# Reading a minibinder interface, mutant by mutant

The target is a PH domain-containing protein from Bilateria.

Target sequence: MSRPLTRYLPVRKDDFDLRGHIESAGHNTDTCYHASLTEKTCRGFLVKMGGKIKTWKKRWFVFDRNRRTLAYYADKHEAKMKGVIYFQAIEEVYYDHLKNAHKSPNPSLTFSVKTHDRVYYMVAPSPEAMRIWMDVIVTGAEGYTHFLV

Starting minibinder: MSLKELFRELFELYVRYVRASGGEKERILEEFLAVFELVMRRKTLEANEDAQVMLHRIQEAARRGEPATEEFRREFEEFLRSQ

In silico complex, binder last:
Amino acid sequence: MSRPLTRYLPVRKDDFDLRGHIESAGHNTDTCYHASLTEKTCRGFLVKMGGKIKTWKKRWFVFDRNRRTLAYYADKHEAKMKGVIYFQAIEEVYYDHLKNAHKSPNPSLTFSVKTHDRVYYMVAPSPEAMRIWMDVIVTGAEGYTHFLV
Amino acid sequence: MSLKELFRELFELYVRYVRASGGEKERILEEFLAVFELVMRRKTLEANEDAQVMLHRIQEAARRGEPATEEFRREFEEFLRSQ
């Protein structure tokens, strides 16, 4: 009989069906070319404001429920990781139409991911992708599953 | 402990973990997870993308059971010097 891994082990299994959840919220994941969902992951490009150098950078994002991370890479080959947002750090995902942080290239497609000490500003490639990404990322936030289950 | 000291402890625990077996491996895993959590919860981690990436690399190497290569050790020491 195998023991379940501790909640802090990096390899913890997650029985939440991400794609099913997103589709049940009314999204058509089959027609969104900018966000690729599976049961446990969401992948796609977003443009984000940089951490050290405050310029807008295109990054390949991987939301992974098994690793409990939102990681971002230089490109879709996932060979050069540029940063990692751990689920435990995510406090809030929101859209604020009055937010014009740092001259966003497209303010209407810009959303925020608030963590304990940083706000990430992200620009989606389309309104559909923005709504999907916001709904995906919020499922990683601490306490989320109790709100929607 | 500083972030640098925590990373040093974490890397040592990772190295011991992948080499160990049986009950000793389970005890080292508990220590590794405790230190991993301390690093993950540090306020300075959120503004430090290099540290975020290194933490993820150690996490993945431990998960896969991959012994530290000479290259990984060198990259880790270089990371520590930058902290």

All structures and outcomes here come from computer predictions, and none is measured.

## Mutant 1: L33F, E37K, E49R

Q: Is there any binding benefit from making L33F, E37K and E49R in the binder?

A: None. The trio is a large predicted liability. In the starting design, L33 on helix 2 rests against target Y8, L9 and P10, while E37 has no steady partner. E49 on helix 3 forms salt bridges with target K48 and R118. The mutant cannot be placed reliably on the target. Putting arginine beside two positive residues is a likely cause, though the other edits may contribute.

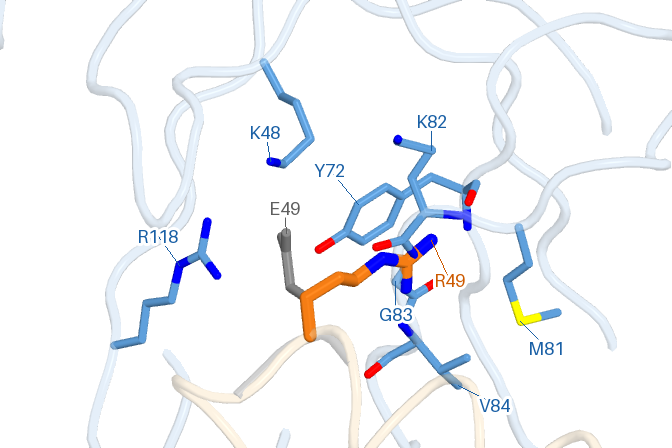
E49R near target K48, Y72 and R118, with the mutant laid onto the earlier pose (old side chain gray, new one orange, target residues blue). In every panel, a dashed line is a polar contact in that particular model; some don't hold up in repeat predictions, and the text doesn't count them.

## Mutant 2: E37D, Q52M, E60W

Q: Would E37D, Q52M and E60W make a stronger or a weaker candidate?

A: Far weaker, the prediction says, with no convincing bound arrangement. On helix 3, Q52 normally hydrogen bonds to the backbone of target V84, and E60 forms a salt bridge with target R67. Methionine lacks the amide and tryptophan lacks the charge, so either loss could matter.

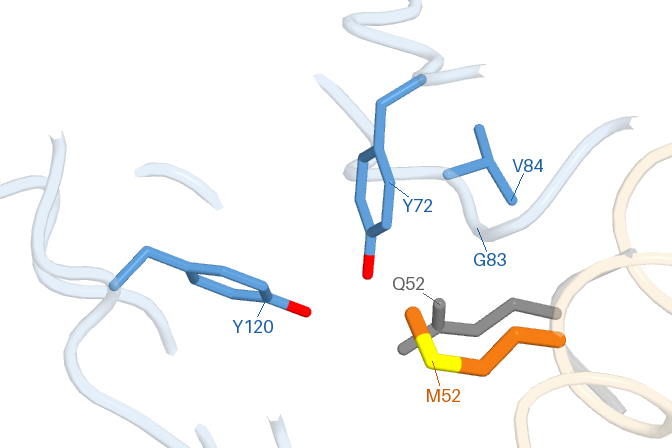
Q52M beside target G83, V84 and Y120.

## Mutant 3: H56F

Q: The H56F mutant and the starting design bind about equally. True or false?

A: False; the mutant is predicted to bind far better. H56 on helix 3 touches target M81 and V84. Phenylalanine keeps those contacts and the backbone hydrogen bond to target Y86, and also reaches target R67 and T69. Binder Q59 gains a hydrogen bond to that same tyrosine. The larger, nonpolar ring probably fills this patch more snugly. H56F is carried forward.

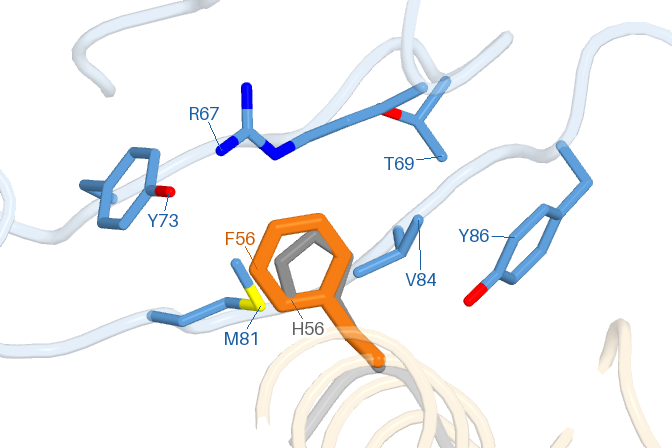
H56F among target R67, T69, M81, V84 and Y86.

## Mutant 4: E37D

Q: Does E37D alone compromise recognition of the target?

A: No, predicted recognition is essentially unaffected. E37 has no steady contact, and the shorter aspartate keeps its charge while only grazing target Q88. The edit is not kept, but its harmlessness here points to Q52M, E60W or both as the trouble in mutant 2.

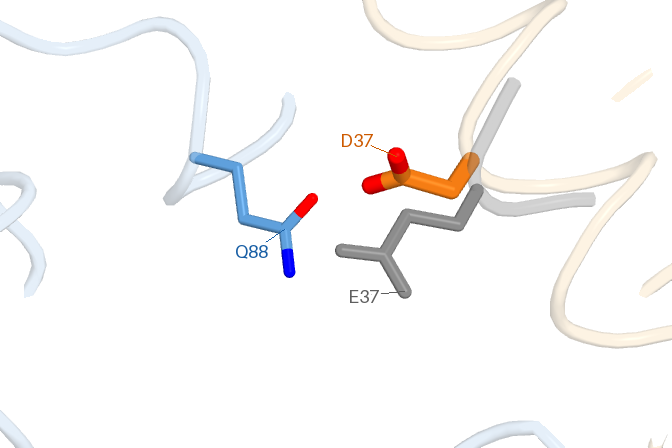
E37D near target Q88.

## Mutant 5: Y17F, F56H, Q59E

Q: Does binding benefit from Y17F, F56H and Q59E together?

A: No, they are a predicted liability. On helix 1, position 17 loses its contact with target L9. Histidine at 56 gives up target R67, T69 and the backbone hydrogen bond to Y86, and binder E59 lacks the glutamine's hydrogen bond to that tyrosine. Mutant 3 makes the return to histidine the natural suspect, although all three edits remove contacts.

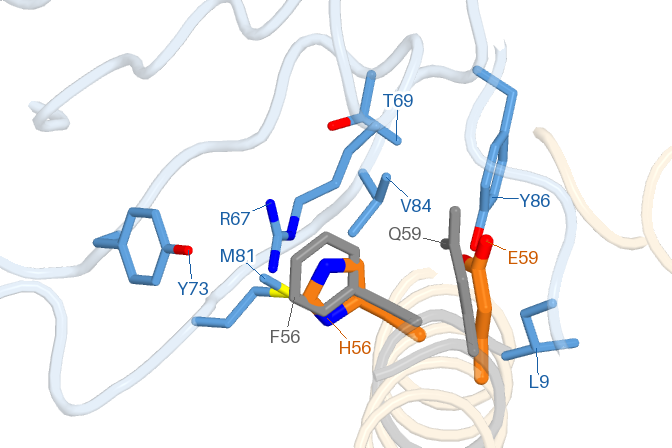
F56H and Q59E with target L9, R67, M81, V84 and Y86.

## Mutant 6: E37R, V53Q, Q59R

Q: Is a mutant with E37R, V53Q and Q59R a stronger or a weaker candidate?

A: Weaker, by prediction. Position 37 still has no partner. On helix 3, Q53 replaces valine's packing against target M81 with a hydrogen bond to its backbone. R59 reaches the backbone of target R67 but gives up target P10 and the hydrogen bond to Y86. The binder shifts, and its E46 trades target T115 for G51, K54 and R118. The new polar contacts apparently do not repay what is lost.

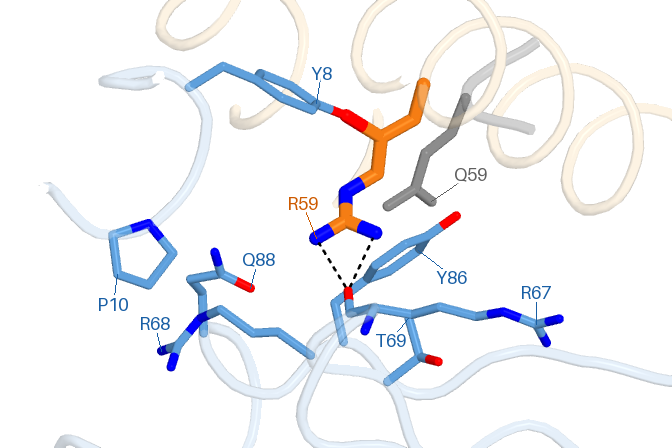
Q59R near target P10, R67 and Y86.

## Mutant 7: Y17F

Q: The Y17F mutant binds about as well as the best design so far. True or false?

A: True, their predicted binding is about equal. Without its hydroxyl, the helix 1 ring lies against target L5 instead of L9. One leucine seems as good a neighbor as the other, and Y17 stays.

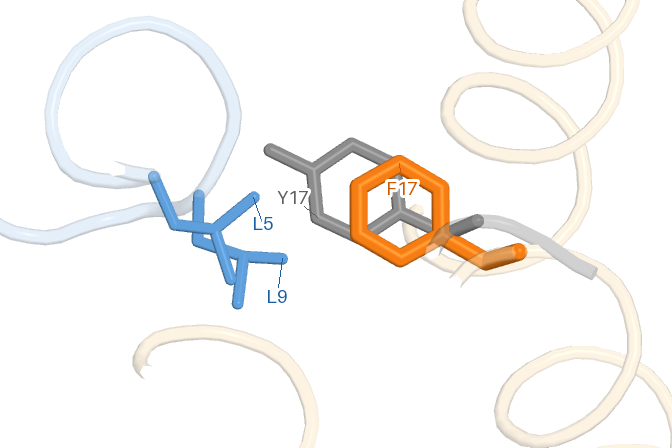
Y17F beside target L5 and L9.

## Mutant 8: F56T

Q: Is recognition of the target compromised by F56T?

A: Yes, severely, according to the prediction. F56 spans target R67, T69, M81 and V84, whereas the threonine mutant finds no dependable fit. A short, polar side chain probably cannot cover the surface that the ring does.

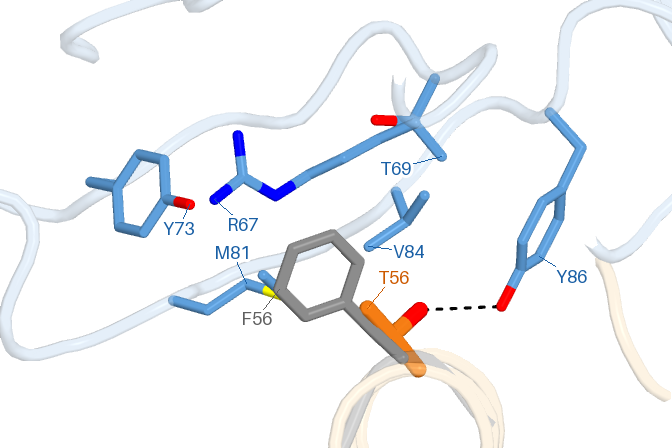
F56T with target R67, T69, M81 and V84.

## Mutant 9: Q52E

Q: Any binding benefit from Q52E?

A: None. It is a major predicted liability, and leaves the binder's placement uncertain. Glutamate has nearly the shape of glutamine, but its charged side chain cannot donate a hydrogen bond. The edit probably breaks the link to the backbone of target V84 and pushes a charge into a snug spot.

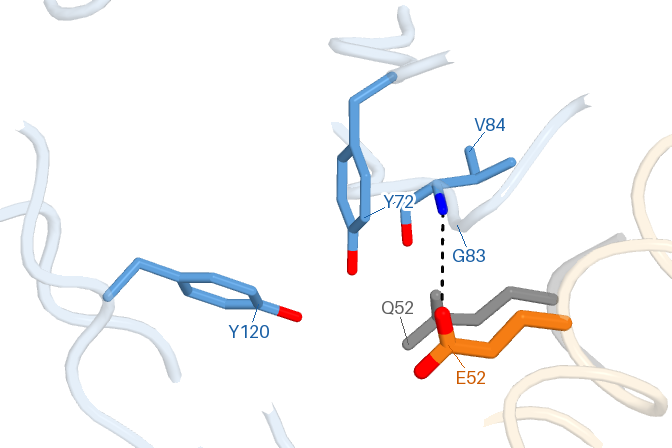
Q52E near target Y72, G83, V84 and Y120.

## Mutant 10: E49F

Q: Would E49F give a stronger or a weaker binder?

A: A much weaker one, as modelled, with no well-defined complex. E49 pairs with target K48 and R118, hydrogen bonds to target Y72 and lies against G83 there. Phenylalanine can make neither salt bridges nor that hydrogen bond, which likely explains the drop.

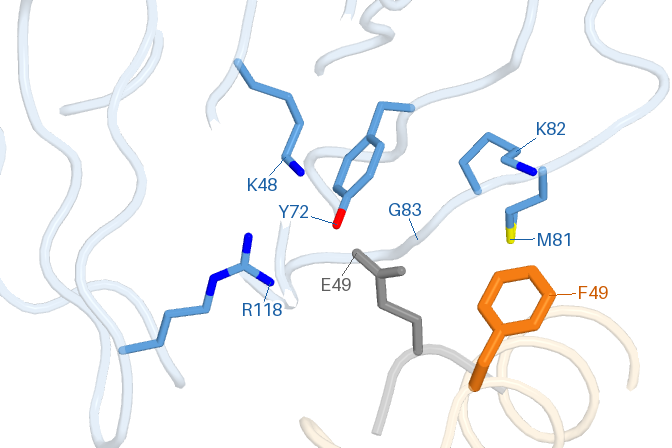
E49F among target K48, Y72 and R118.

## Mutant 11: F32Y

Q: F32Y leaves binding about where it is. True or false?

A: False; predicted binding improves. F32 on helix 2 has no steady contact, but tyrosine settles against target L9. Elsewhere, binder D50 gains a salt bridge with target K52, and binder Q52 a backbone hydrogen bond to target Y86, while binder Q59 loses its bond to that residue. The added hydroxyl shows no hydrogen bond to the target, so the gain may come from packing and small adjustments. F32Y joins H56F.

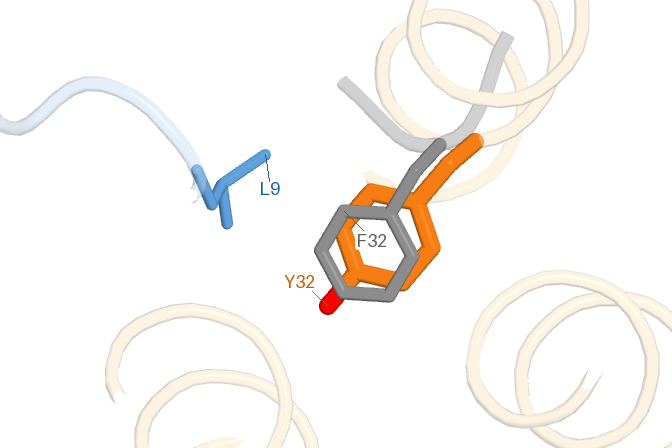
F32Y next to target L9.

## Mutant 12: Y17R, M40F, V53Q

Q: Do Y17R, M40F and V53Q compromise recognition?

A: Yes, predicted recognition suffers badly. R17 loses the tyrosine's hydrogen bond to the backbone of target Y8. Where V53 sits against target M81 and G83, glutamine only brushes A79 and M81. On helix 2, F40 keeps target Y86 and Q88 and adds A89 and H116, but the binder shifts and its E46 loses hydrogen bonds to target T115 and H116. V53Q also appears in mutant 6, yet is never tried alone, so the blame cannot be assigned.

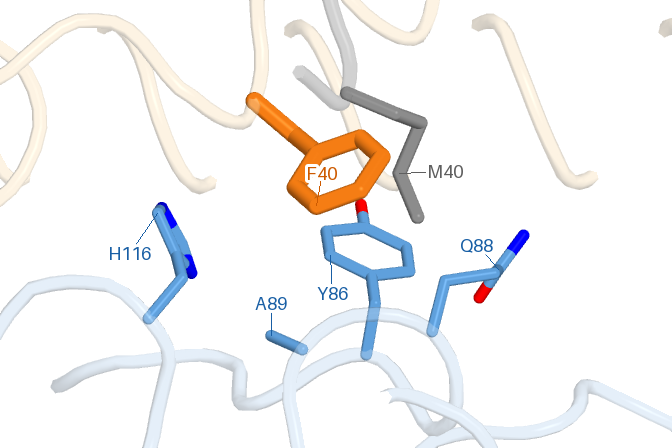
M40F with target Y86, Q88, A89 and H116.

## Mutant 13: E12D

Q: Does E12D bring any binding benefit?

A: No benefit and no harm are predicted. Neither acid at this helix 1 position makes steady contact with the target. The salt bridge between binder D50 and target K52 disappears, as does the contact of binder R63 with target V11, suggesting that neither is essential. E12 stays.

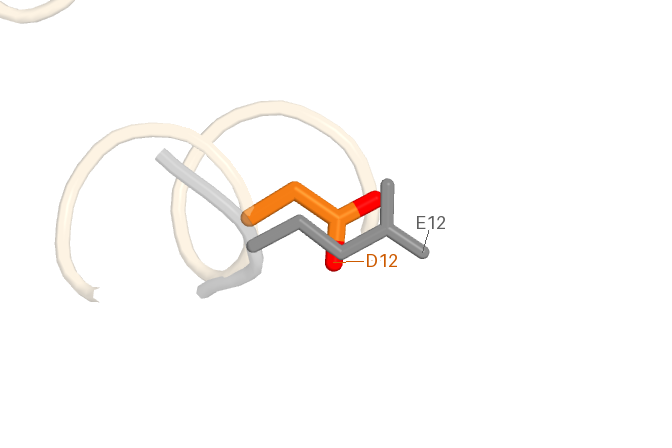
E12D, with no target residue close enough to draw.

## Mutant 14: E49W

Q: Stronger or weaker: what kind of candidate does E49W make?

A: Far weaker, the prediction suggests, and without a trustworthy position on the target. Tryptophan offers plenty of surface but no negative charge for target K48 and R118. As with phenylalanine, bulk seems a poor substitute for the glutamate's polar contacts.

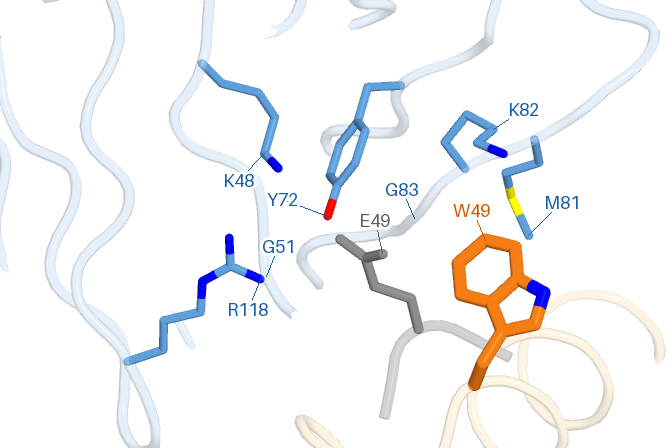
E49W near target K48, Y72, K82 and R118.

## Mutant 15: K43V, L45R, A51G

Q: A mutant with K43V, L45R and A51G roughly ties the best design so far. True or false?

A: False; it is predicted to bind better. On helix 2, V43 gives up the lysine's contact with target D117, while R45 forms a salt bridge with that aspartate where leucine had no partner. Position 51 on helix 3 makes no steady contact before or after.

The binder also shifts. Its F36, M40 and R41 gain contacts with target Y86, A89 and D117 respectively, and its E46 lets go of target T115 and H116. Better charge pairing is a plausible explanation, but no edit is isolated. All three are carried forward.

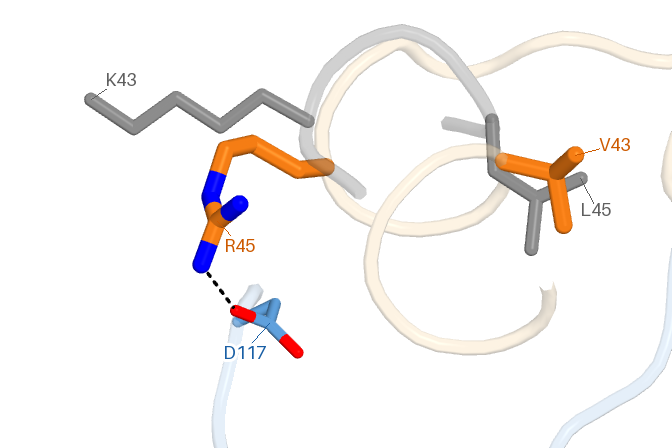
L45R and K43V near target D117, with the old binder laid onto the new pose.

## Mutant 16: L29I

Q: Does L29I impair recognition of the target?

A: No, modelled recognition is about the same. L29 on helix 2 touches target L9, and isoleucine keeps that contact while adding target P10. Either greasy side chain seems to suit this loop, and L29 stays.

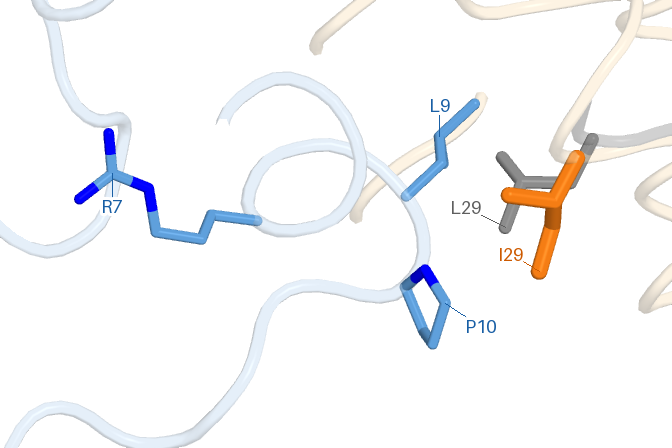
L29I beside target R7, L9 and P10.

## Mutant 17: E26D

Q: Is there anything to gain in binding from E26D?

A: No predicted gain, and no harm either. Position 26 on helix 2 has no steady target partner with either acid. Binder T44 loses its contact with target D117 at no apparent cost. The edit is not kept.

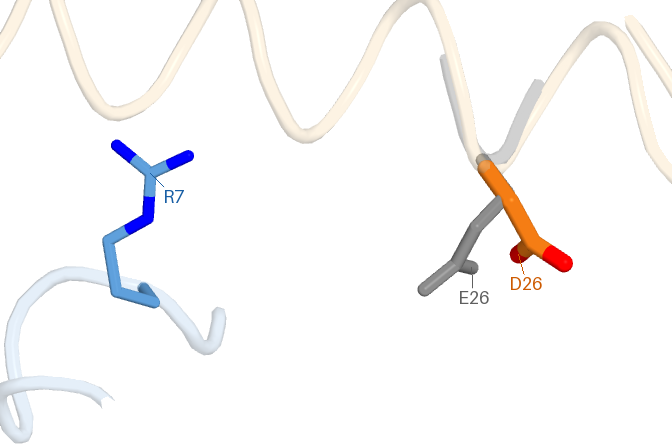
E26D near target R7.

## Mutant 18: F56L

Q: Would the F56L mutant be a stronger or a weaker candidate?

A: Weaker, as computed. Leucine keeps target M81 and V84 and adds packing and a backbone hydrogen bond with Y86, but no longer reaches target R67. Binder Q52 gains hydrogen bonds, while binder E49 loses a salt bridge with target K82. Leucine appears to supply the ring's greasiness without its reach, so F56 stays.

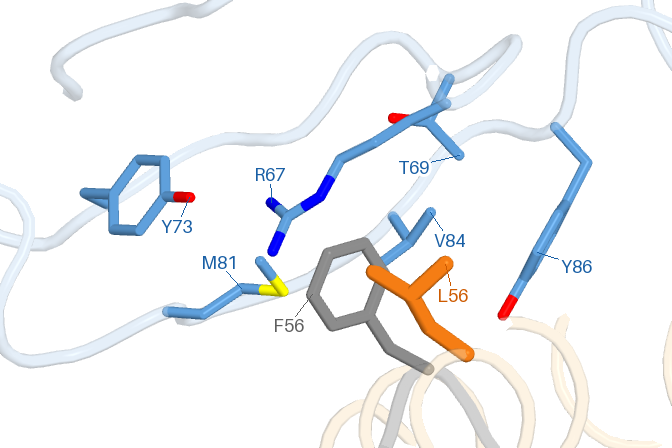
F56L among target R67, M81, V84 and Y86.

## What this target wants from a binder

The best design overall carries F32Y, K43V, L45R, A51G and H56F, and is predicted to bind far better than the start.

Final sequence: MSLKELFRELFELYVRYVRASGGEKERILEEYLAVFELVMRRVTREANEDGQVMLFRIQEAARRGEPATEEFRREFEEFLRSQ

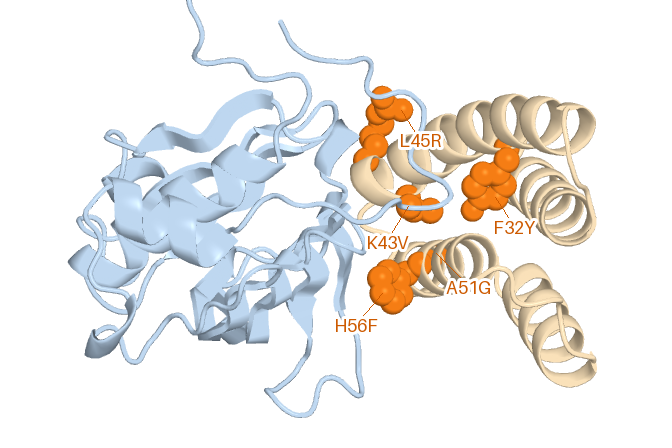
The final complex, with the target pale blue, the binder pale orange and the side chains that differ from the start as orange spheres.

On helix 3, the predictions favor phenylalanine at 56, lying across target R67, M81 and V84. They favor glutamine at 52, bonded to the backbone of target V84. At 49 they favor glutamate, which pairs with target K48 and R118 in earlier designs and with K82 in the final one. Binder V53 against target M81 and binder E60 against target R67 also look worth keeping, though both are changed only alongside other edits.

On helix 2, the favored design sets nonpolar F36 and M40 against target Y86, and positive R41 and R45 beside target D117. Tyrosine is preferred to phenylalanine at 32, although its contact with target L9 does not persist in the final complex. Conservative edits at binder positions 12, 17, 26, 29 and 37 make little predicted difference.

The predictions argue against histidine, leucine or threonine at 56, a negative charge at 52, and aromatic side chains, or probably a positive charge, at 49.